# Fitting a nanobody to a PIN domain protein

How does a binder grip a surface that mixes hydrocarbon, exposed backbone and charges of both signs? Covering the nonpolar parts displaces water favorably, but any polar group buried along the way needs a new partner. This is the problem posed by a site on a PIN domain-containing protein from Adlercreutzia equolifaciens.

Target sequence: MRVLVDTDVWLDVALGRDGHDASLAALYGCIDDGIVMTAAATTLRDAFTIASAADGCTIAYEMLERLMDLAEILPVDSIVCRSALQLRLSSYGDSIIAACARTESIDLVITRNTEPFLSLGIPASTPDEFIEKLGFTAIELGAL

Starting binder, a 112-residue nanobody: EVQLVESGGGLVQAGGSLRLSCVASGITVSTETLAWYRQPPGNERDWVATITPDKIYYADSVKGRFTVSRDNAKNTLYLQMNSLEPEDTATYYCWDNKNIIWGQGTLVTVSS

A model of the two together, with the target as the first chain:
């Protein structure tokens, strides 16, 4: 099973944002169950920009190293870009992620905002919905 | 255990109508995100429609002709298919987004 983890989920964990516990539990659940985590190449740029603004360049590069250790990075080439252009979501970034999900045979997108992906017939869950599927809650993992 | 069982497929003339059913167990249809997919003979599986608790989404190829609904008392998802075309010939599958599970499928054949 291959999941695409959206930029905001990575940032929830890295920056301790609202939803941190659920997003972290989702990542650990993937590791425990042998689920292949993936990220779009554009997630790296977006995550670096936000993390660098919040905590500085050194911390942002450390975050990228951990992200790339945990996840397969999906290519964003001319085929993906052209496909994304045709999807016409309100964010081209979301269109890129959706195109990656189709091109790379992704089973599920893990995201805080499922609507753009569901509107295109791409399976999508929030971190909270995903960890319910795995049979545990963010509170149980947080207590560890 | 989550199970999805599709039924209501069959042979229909072009321009006709058919209603498919997906009976669910182990989930509550009214609160799930569920979908219909179809697989034409010799082709890949195509998305048809998705229903969330709040909204319904349709593929462009079926918009205006197909309608998704649910009956909470029967824990059943429906696909009403109108103005059927030969290109609608496929095995139709029910999908549960949360549990990542398919039904067994029901065959729809549309003759010209």
């Amino acid at each position: 099973m291959r999941v695409l983890v959206d930029t905001d989920v990575w940032l929830d964990v890295a920056l301790g944002r609202d939803g941190h516990d659920a997003s972290l539990a989702a990542l650990y659940g993937c590791i425990d169950d042998g689920i292949v985590m993936t990220a779009a190449a554009t997630t790296l740029r977006d995550a670096f920009t936000i993390a660098s603004a919040a905590d500085g360049c050194t911390i942002a590069y450390e975050m990228l190293e951990r992200l790339m250790d945990l996840a397969e990075i999906l290519p964003v080439d001319s085929i993906v870009c052209r496909s994304a252009l045709q999807l016409r979501l309100s964010s081209y970034g979301d269109s890129i992620i959706a195109a990656c999900a189709r091109t790379e045979s992704i089973d599920l997108v893990i995201t805080r905002n499922t609507e753009p992906f569901l509107s295109l017939g791409i399976p999508a869950s929030t971190p909270d919905e995903f960890i319910e599927k795995l049979g545990f809650t963010a509170i149980e993992l947080g207590a560890l | 255990e989550v199970q999805l069982v599709e039924s209501g497929g069959g042979l229909v003339q072009a321009g006709g109508s058919l209603r498919l059913s997906c009976v669910a167990s182990g989930i509550t249809v009214s609160t799930e995100t569920l979908a219909w997919y179809r697989q034409p003979p010799g082709n890949e599986r195509d998305w048809v429609a998705t229903i969330t608790p709040d909204k319904i989404y349709y593929a462009d190829s079926v918009k205006g002709r197909f309608t998704v609904s649910r009956d909470n008392a029967k824990n059943t998802l429906y696909l009403q298919m109108n103005s059927l075309e030969p290109e609608d010939t496929a095995t139709y599958y029910c999908w549960d987004n949360k549990n990542i599970i398919w039904g067994q499928g029901t065959l729809v054949t549309v003759s010209s």

All structures and binding outcomes here are computed, not measured. Numbering is sequential along each chain and follows no antibody scheme.

The target presents Glu115, Leu118 and Ser119 on a helix, a loop from Gly121 to Ser125, and helical Glu129, Glu132 and Lys133, with Met1 and Leu108 nearby. The nanobody meets them with its framework and its three binding loops, CDR1, CDR2 and CDR3. Each mutant is made from the running best, initially the starting design, and compared with it.

## Mutant 1: T50K+K98A

Does T50K+K98A enhance predicted binding to the target?

Result: No, it greatly reduces it. The binder's Thr50 (CDR2) grazes the target's Leu118 and Gly121, while Lys98 (CDR3) forms a salt bridge with the target's Glu132. The mutant has no reliable pose. Lysine may crowd a nonpolar spot, and alanine cannot form the bridge, but their effects are inseparable here.

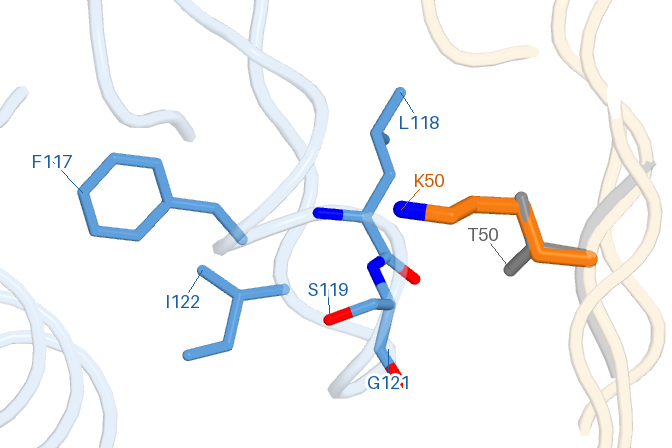
T50K overlaid on the earlier pose near Leu118 and Gly121, with the old side chain gray, the new one orange and target residues blue. Each close-up shows one of several predicted models, with close polar atoms joined by dashes; some don't hold up in repeat predictions, and the text doesn't count them.

## Mutant 2: Y57V

If the running best acquires Y57V, which way is binding expected to move?

Result: Sharply downward. In CDR2, Tyr57 hydrogen-bonds to the target's Glu115 and lies against its Leu118 and Ser119. Valine leaves the pose uncertain, probably because it has neither the hydroxyl nor the ring's reach.

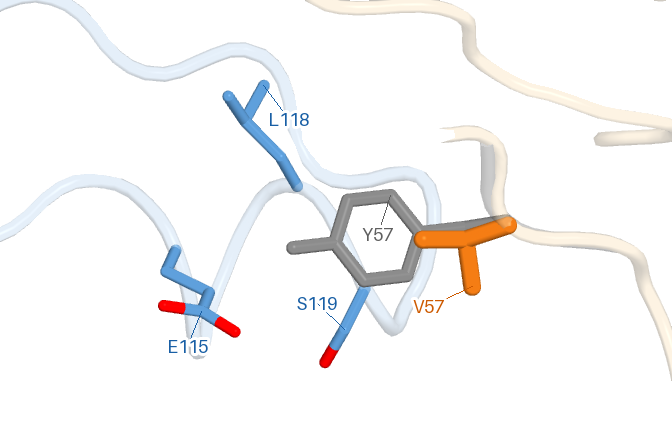
Y57V overlaid on the earlier pose, with target Glu115, Leu118 and Ser119.

## Mutant 3: E32Y+D54T

Is E32Y+D54T predicted to be a better binder than the running best?

Result: No, a poorer one. Neither position 32 (CDR1) nor position 54 (CDR2) touches the target consistently, before or after. The mutant sheds two negative charges, but the contacts do not explain its decline.

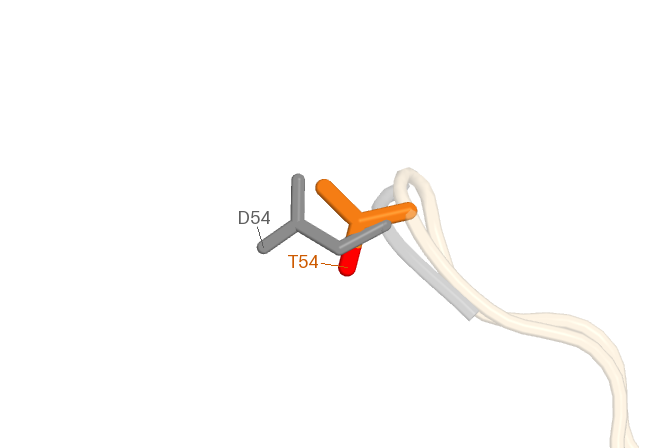
D54T, with no target residue close enough to draw.

## Mutant 4: Y57N

Does Y57N enhance modelled binding?

Result: No, it reduces it greatly, and no dependable pose emerges. Asparagine can donate a hydrogen bond, but is probably too short to reach the target's Glu115 and cover Leu118 and Ser119 as tyrosine does. Polarity alone seems insufficient.

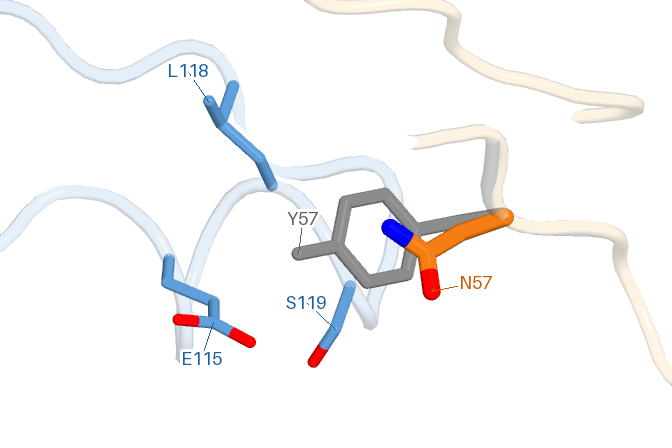
Y57N overlaid on the earlier pose, with target Glu115, Leu118 and Ser119.

## Mutant 5: T52D

Suppose the running best gains T52D: where does predicted binding go?

Result: Downward, most likely. The binder's Thr52 (CDR2) only brushes the target's Leu118, yet with aspartate the pose becomes doubtful. A carboxylate may be unwelcome beside that leucine and near the target's acidic Glu115.

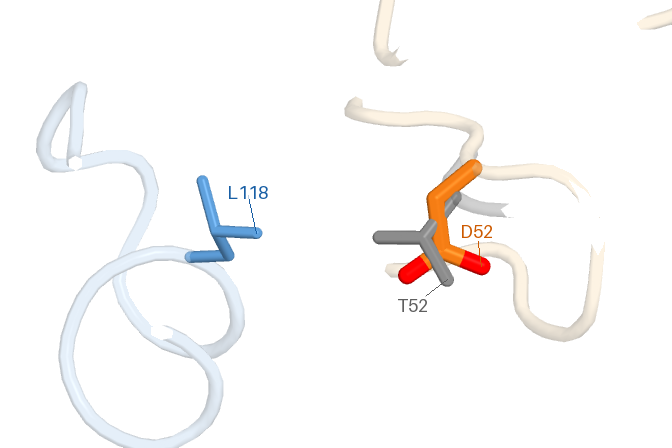
T52D beside target Leu118.

## Mutant 6: T33N+Y57H

Should we expect T33N+Y57H to outperform the running best?

Result: No, it is predicted to bind far more poorly, with no settled pose. Thr33 (CDR1) rests on the target's Leu118, which asparagine may suit less well. Histidine keeps a ring at binder position 57 but has less reach toward the target's Glu115. Either substitution could be responsible.

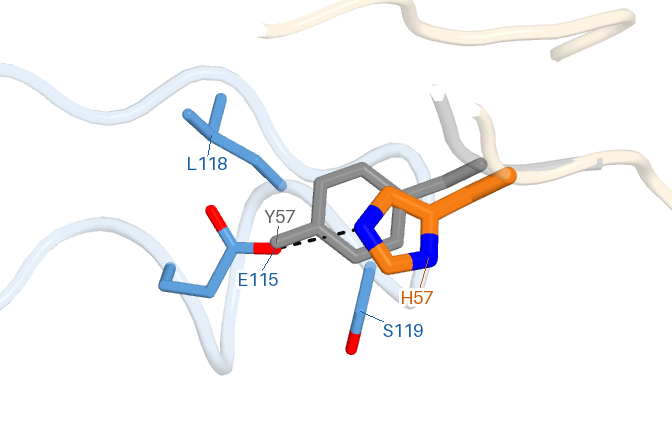
Y57H with target Glu115, Leu118 and Ser119.

## Mutant 7: I100D

Does I100D strengthen predicted binding?

Result: No, it weakens it. Ile100 (CDR3) nestles against the target's Met1, Leu108 and Lys133, whereas the aspartate mutant cannot be placed reliably. Any attraction to the lysine apparently fails to repay putting a charge against methionine and leucine.

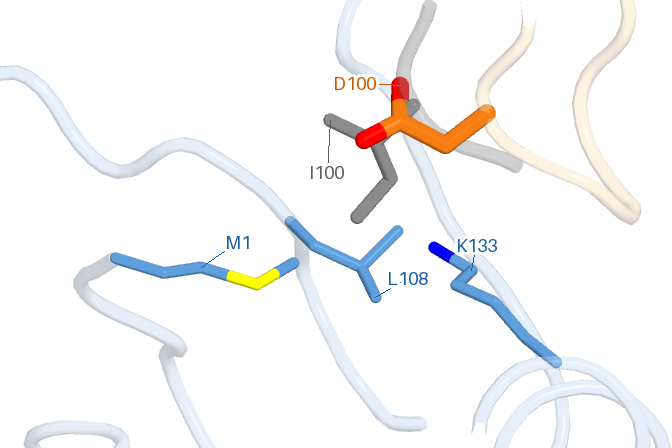
I100D with target Met1, Leu108 and Lys133.

## Mutant 8: T33F+K98Q

With T33F+K98Q added, in which direction is binding expected to shift?

Result: Downward. Phe33 keeps threonine's contact with the target's Leu118 and also reaches Glu129. Gln98 gives up the salt bridge to the target's Glu132 and leans on Lys133.

Elsewhere, the binder's Glu32 pairs with that lysine while Ile100 leaves it, and Tyr57 touches the target's Glu115 without its hydrogen bond. The lost interactions may outweigh the new ones, though neither substitution can be singled out.

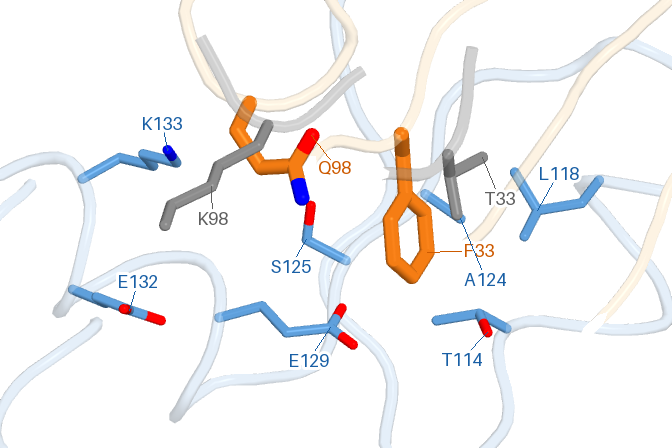
T33F+K98Q with target Leu118, Glu129, Glu132 and Lys133.

## Mutant 9: K55N+K98H

Is the K55N+K98H version a better binder in the predictions?

Result: Yes, it is the better binder. In CDR2, Lys55's packing and salt bridge with the target's Glu115 give way to a hydrogen bond from Asn55. His98 trades the bridge to the target's Glu132 for packing on Glu129. The binder's Thr52 also hydrogen-bonds to Glu115, although Asp54 comes near that like charge.

Exposed salt bridges compete with water, so neutral side chains that fit well may serve better. The credit belongs to the pair, and both are carried forward.

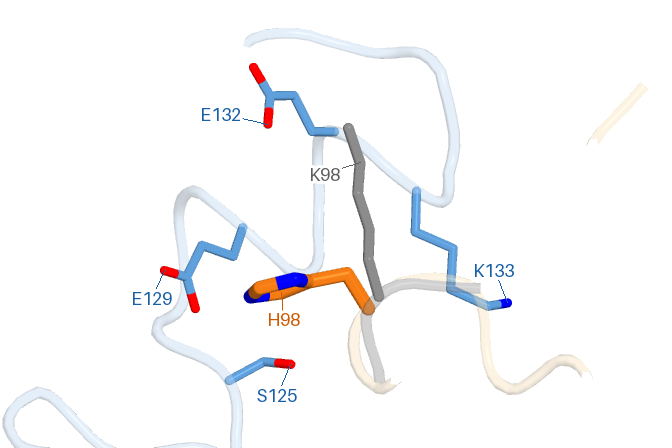
K98H with target Ser125, Glu129, Glu132 and Lys133.

## Mutant 10: I100V

Does I100V enhance computed binding?

Result: No, it is essentially unaltered. One carbon smaller than isoleucine, Val100 keeps the target's Met1 but loses Leu108 and Lys133. The binder's Thr52 and Asn55 lose their hydrogen bonds to the target's Glu115, while Asp54's unfavorable approach to it ends. These changes may offset one another. The running best keeps Ile100.

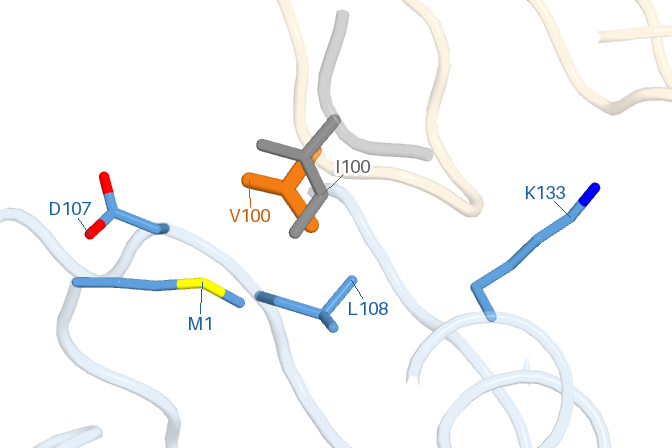
I100V with target Met1, Leu108 and Lys133.

## Mutant 11: T33G

If the running best takes on T33G, which way does predicted binding move?

Result: Steeply downward, and the pose is no longer trustworthy. Glycine removes the side chain that rests on the target's Leu118 and may also loosen CDR1. This modest contact appears to matter.

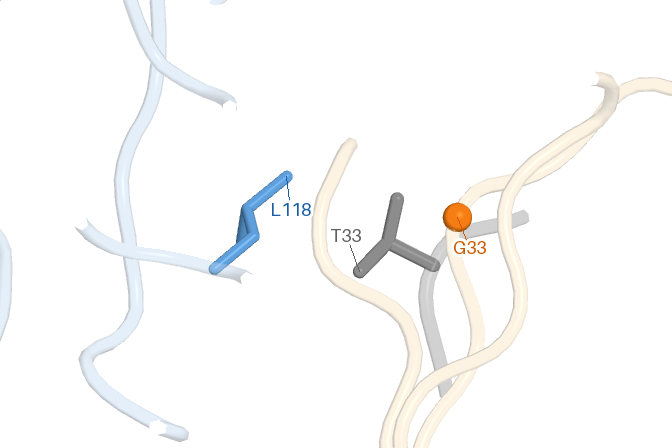
T33G beside target Leu118.

## Mutant 12: Y57D+N97L

Is Y57D+N97L expected to bind better than the running best?

Result: No, far worse, without a credible pose. Aspartate replaces Tyr57's ring and hydroxyl with a charge that could repel the target's Glu115. In CDR3, Asn97 hydrogen-bonds to the backbone of the target's Ala124, which a leucine side chain cannot do. Both losses are plausible causes.

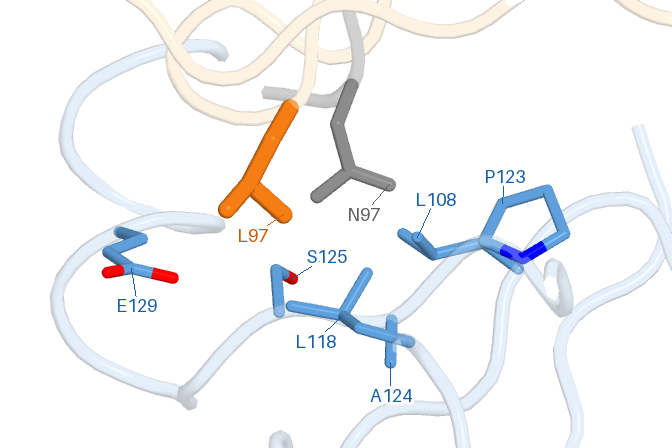
N97L with target Leu118, Pro123, Ala124 and Ser125.

## Mutant 13: W95L

Does W95L enhance predicted binding?

Result: Yes, greatly. Trp95 (CDR3) packs against the target's Pro123, which Leu95 only skims. However, the binder's His98 now packs against and hydrogen-bonds to the target's Ser125, and Asn99 settles on Lys133 as Ile100 leaves it. Near the target's Glu115, both Thr52's hydrogen bond and Asp54's like-charge approach disappear.

The bulky tryptophan may have kept the rest of CDR3 from seating well. W95L joins the running best.

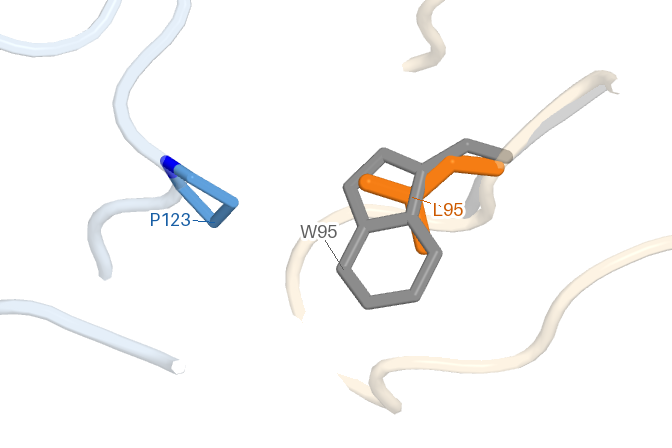
W95L beside target Pro123.

## Mutant 14: Y57V

If this new running best acquires Y57V, where is binding expected to go?

Result: Far downward, again with an unresolved pose. Tyr57 still bonds to the target's Glu115 and covers Leu118 and Ser119. The reseated CDR3 apparently cannot make up for losing that anchor.

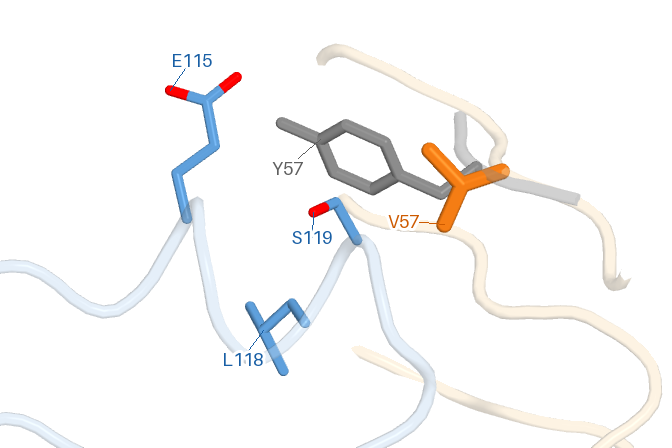
Y57V with target Glu115, Leu118 and Ser119.

## Mutant 15: T33F

Is T33F on its own predicted to beat the running best?

Result: No, it is a much poorer binder. Phe33 touches the target's Leu118 just as Thr33 does, so the contacts alone do not explain the drop. Since glycine also fares badly, the position may need something close to threonine's size and shape.

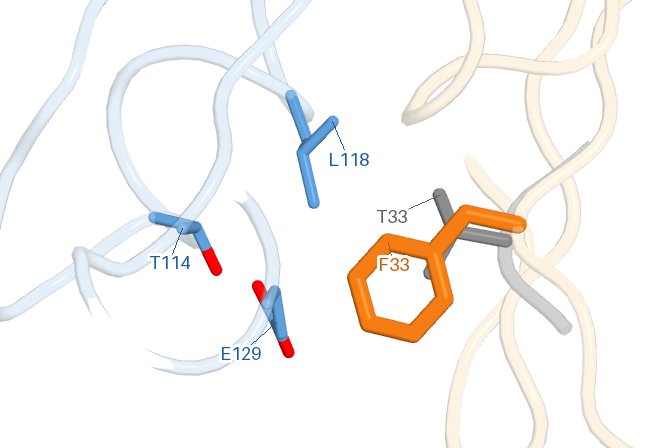
T33F with target Thr114, Leu118 and Glu129.

## Mutant 16: N99D

Does N99D improve modelled binding?

Result: No, it reduces it greatly. Asn99 (CDR3) lies against the target's Lys133, but Asp99 hardly reaches it and forms no salt bridge. His98 also loses its hydrogen bond to the target's Ser125, and Ile100 its contact with Leu108. The charge may unsettle the loop, perhaps through repulsion from the target's Glu129 and Glu132.

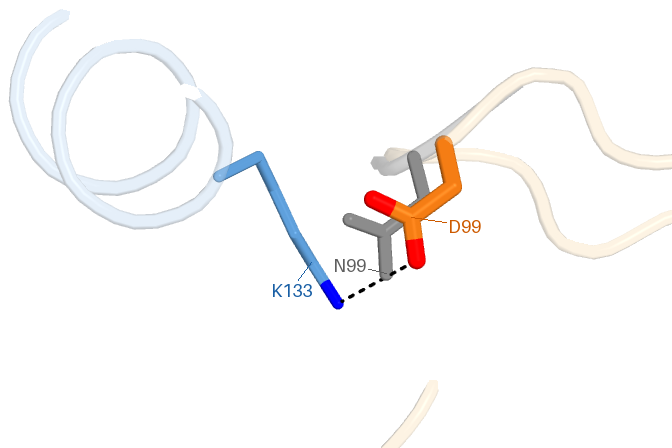
N99D beside target Lys133.

## Mutant 17: T33L+N55R

Given T33L+N55R, which direction does predicted binding take?

Result: Strongly downward, with no convincing pose. Leucine adds bulk where Thr33 meets the target's Leu118, and arginine replaces Asn55's hydrogen bond to the target's Glu115 with a long, charged side chain. Both look complementary on paper, but either may be too large.

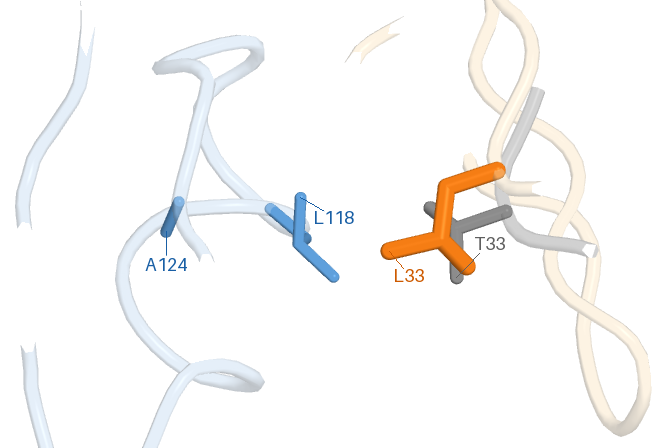
T33L with target Leu118 and Ala124.

## Mutant 18: I100V

Is I100V, now alongside Leu95, expected to bind better than the running best?

Result: Yes, it is the better binder. Ile100 here touches the target's Leu108 and Pro123, whereas Val100 sits on Met1 and Leu108. The binder's Leu95 closes onto Pro123, although Asn55 loses its hydrogen bond to the target's Glu115.

The same substitution makes no real difference alongside Trp95, which suggests that positions 95 and 100 share space and must be sized together. I100V is kept.

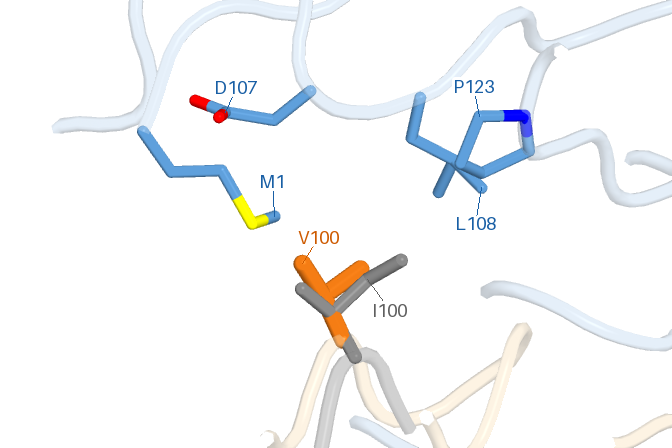
I100V with target Met1, Leu108 and Pro123.

## The final design

The overall best carries K55N+W95L+K98H+I100V. It has a confidently modelled interface and is predicted to bind far better than the starting design.

Final sequence: EVQLVESGGGLVQAGGSLRLSCVASGITVSTETLAWYRQPPGNERDWVATITPDNIYYADSVKGRFTVSRDNAKNTLYLQMNSLEPEDTATYYCLDNHNVIWGQGTLVTVSS

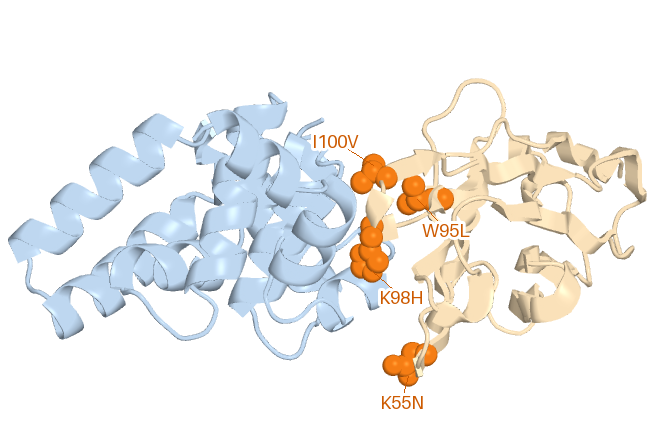
The final complex, with the target pale blue, the binder pale orange and the side chains that differ from the start as orange spheres.

## What this target wants

At the target's Glu115, Leu118 and Ser119, the predictions favor the binder's Tyr57, whose ring and hydroxyl no tested replacement matches, and a compact Thr33 against Leu118. Framework Trp47 covers the target's Ser119 to Gly121, and Tyr37 hydrogen-bonds to the Gly121 backbone, though neither binder residue is varied here.

In CDR3, they favor moderate nonpolar side chains: Leu95 on the target's Pro123, and Val100 on its Met1 and Leu108. Between these, polar residues suit the surface. Asn97 bonds to the target's Ala124 backbone, His98 bonds to its Ser125 and lies against Glu129 and Lys133, and Asn99 also rests on Lys133. The binder's Glu32 supplies a salt bridge to that lysine.

The predictions disfavor shortening Tyr57, removing or enlarging the side chain at 33, keeping tryptophan at 95, and placing aspartate at 52, 99 or 100. Overall, they favor a well-seated loop over added bulk or a charge introduced simply because its opposite lies nearby.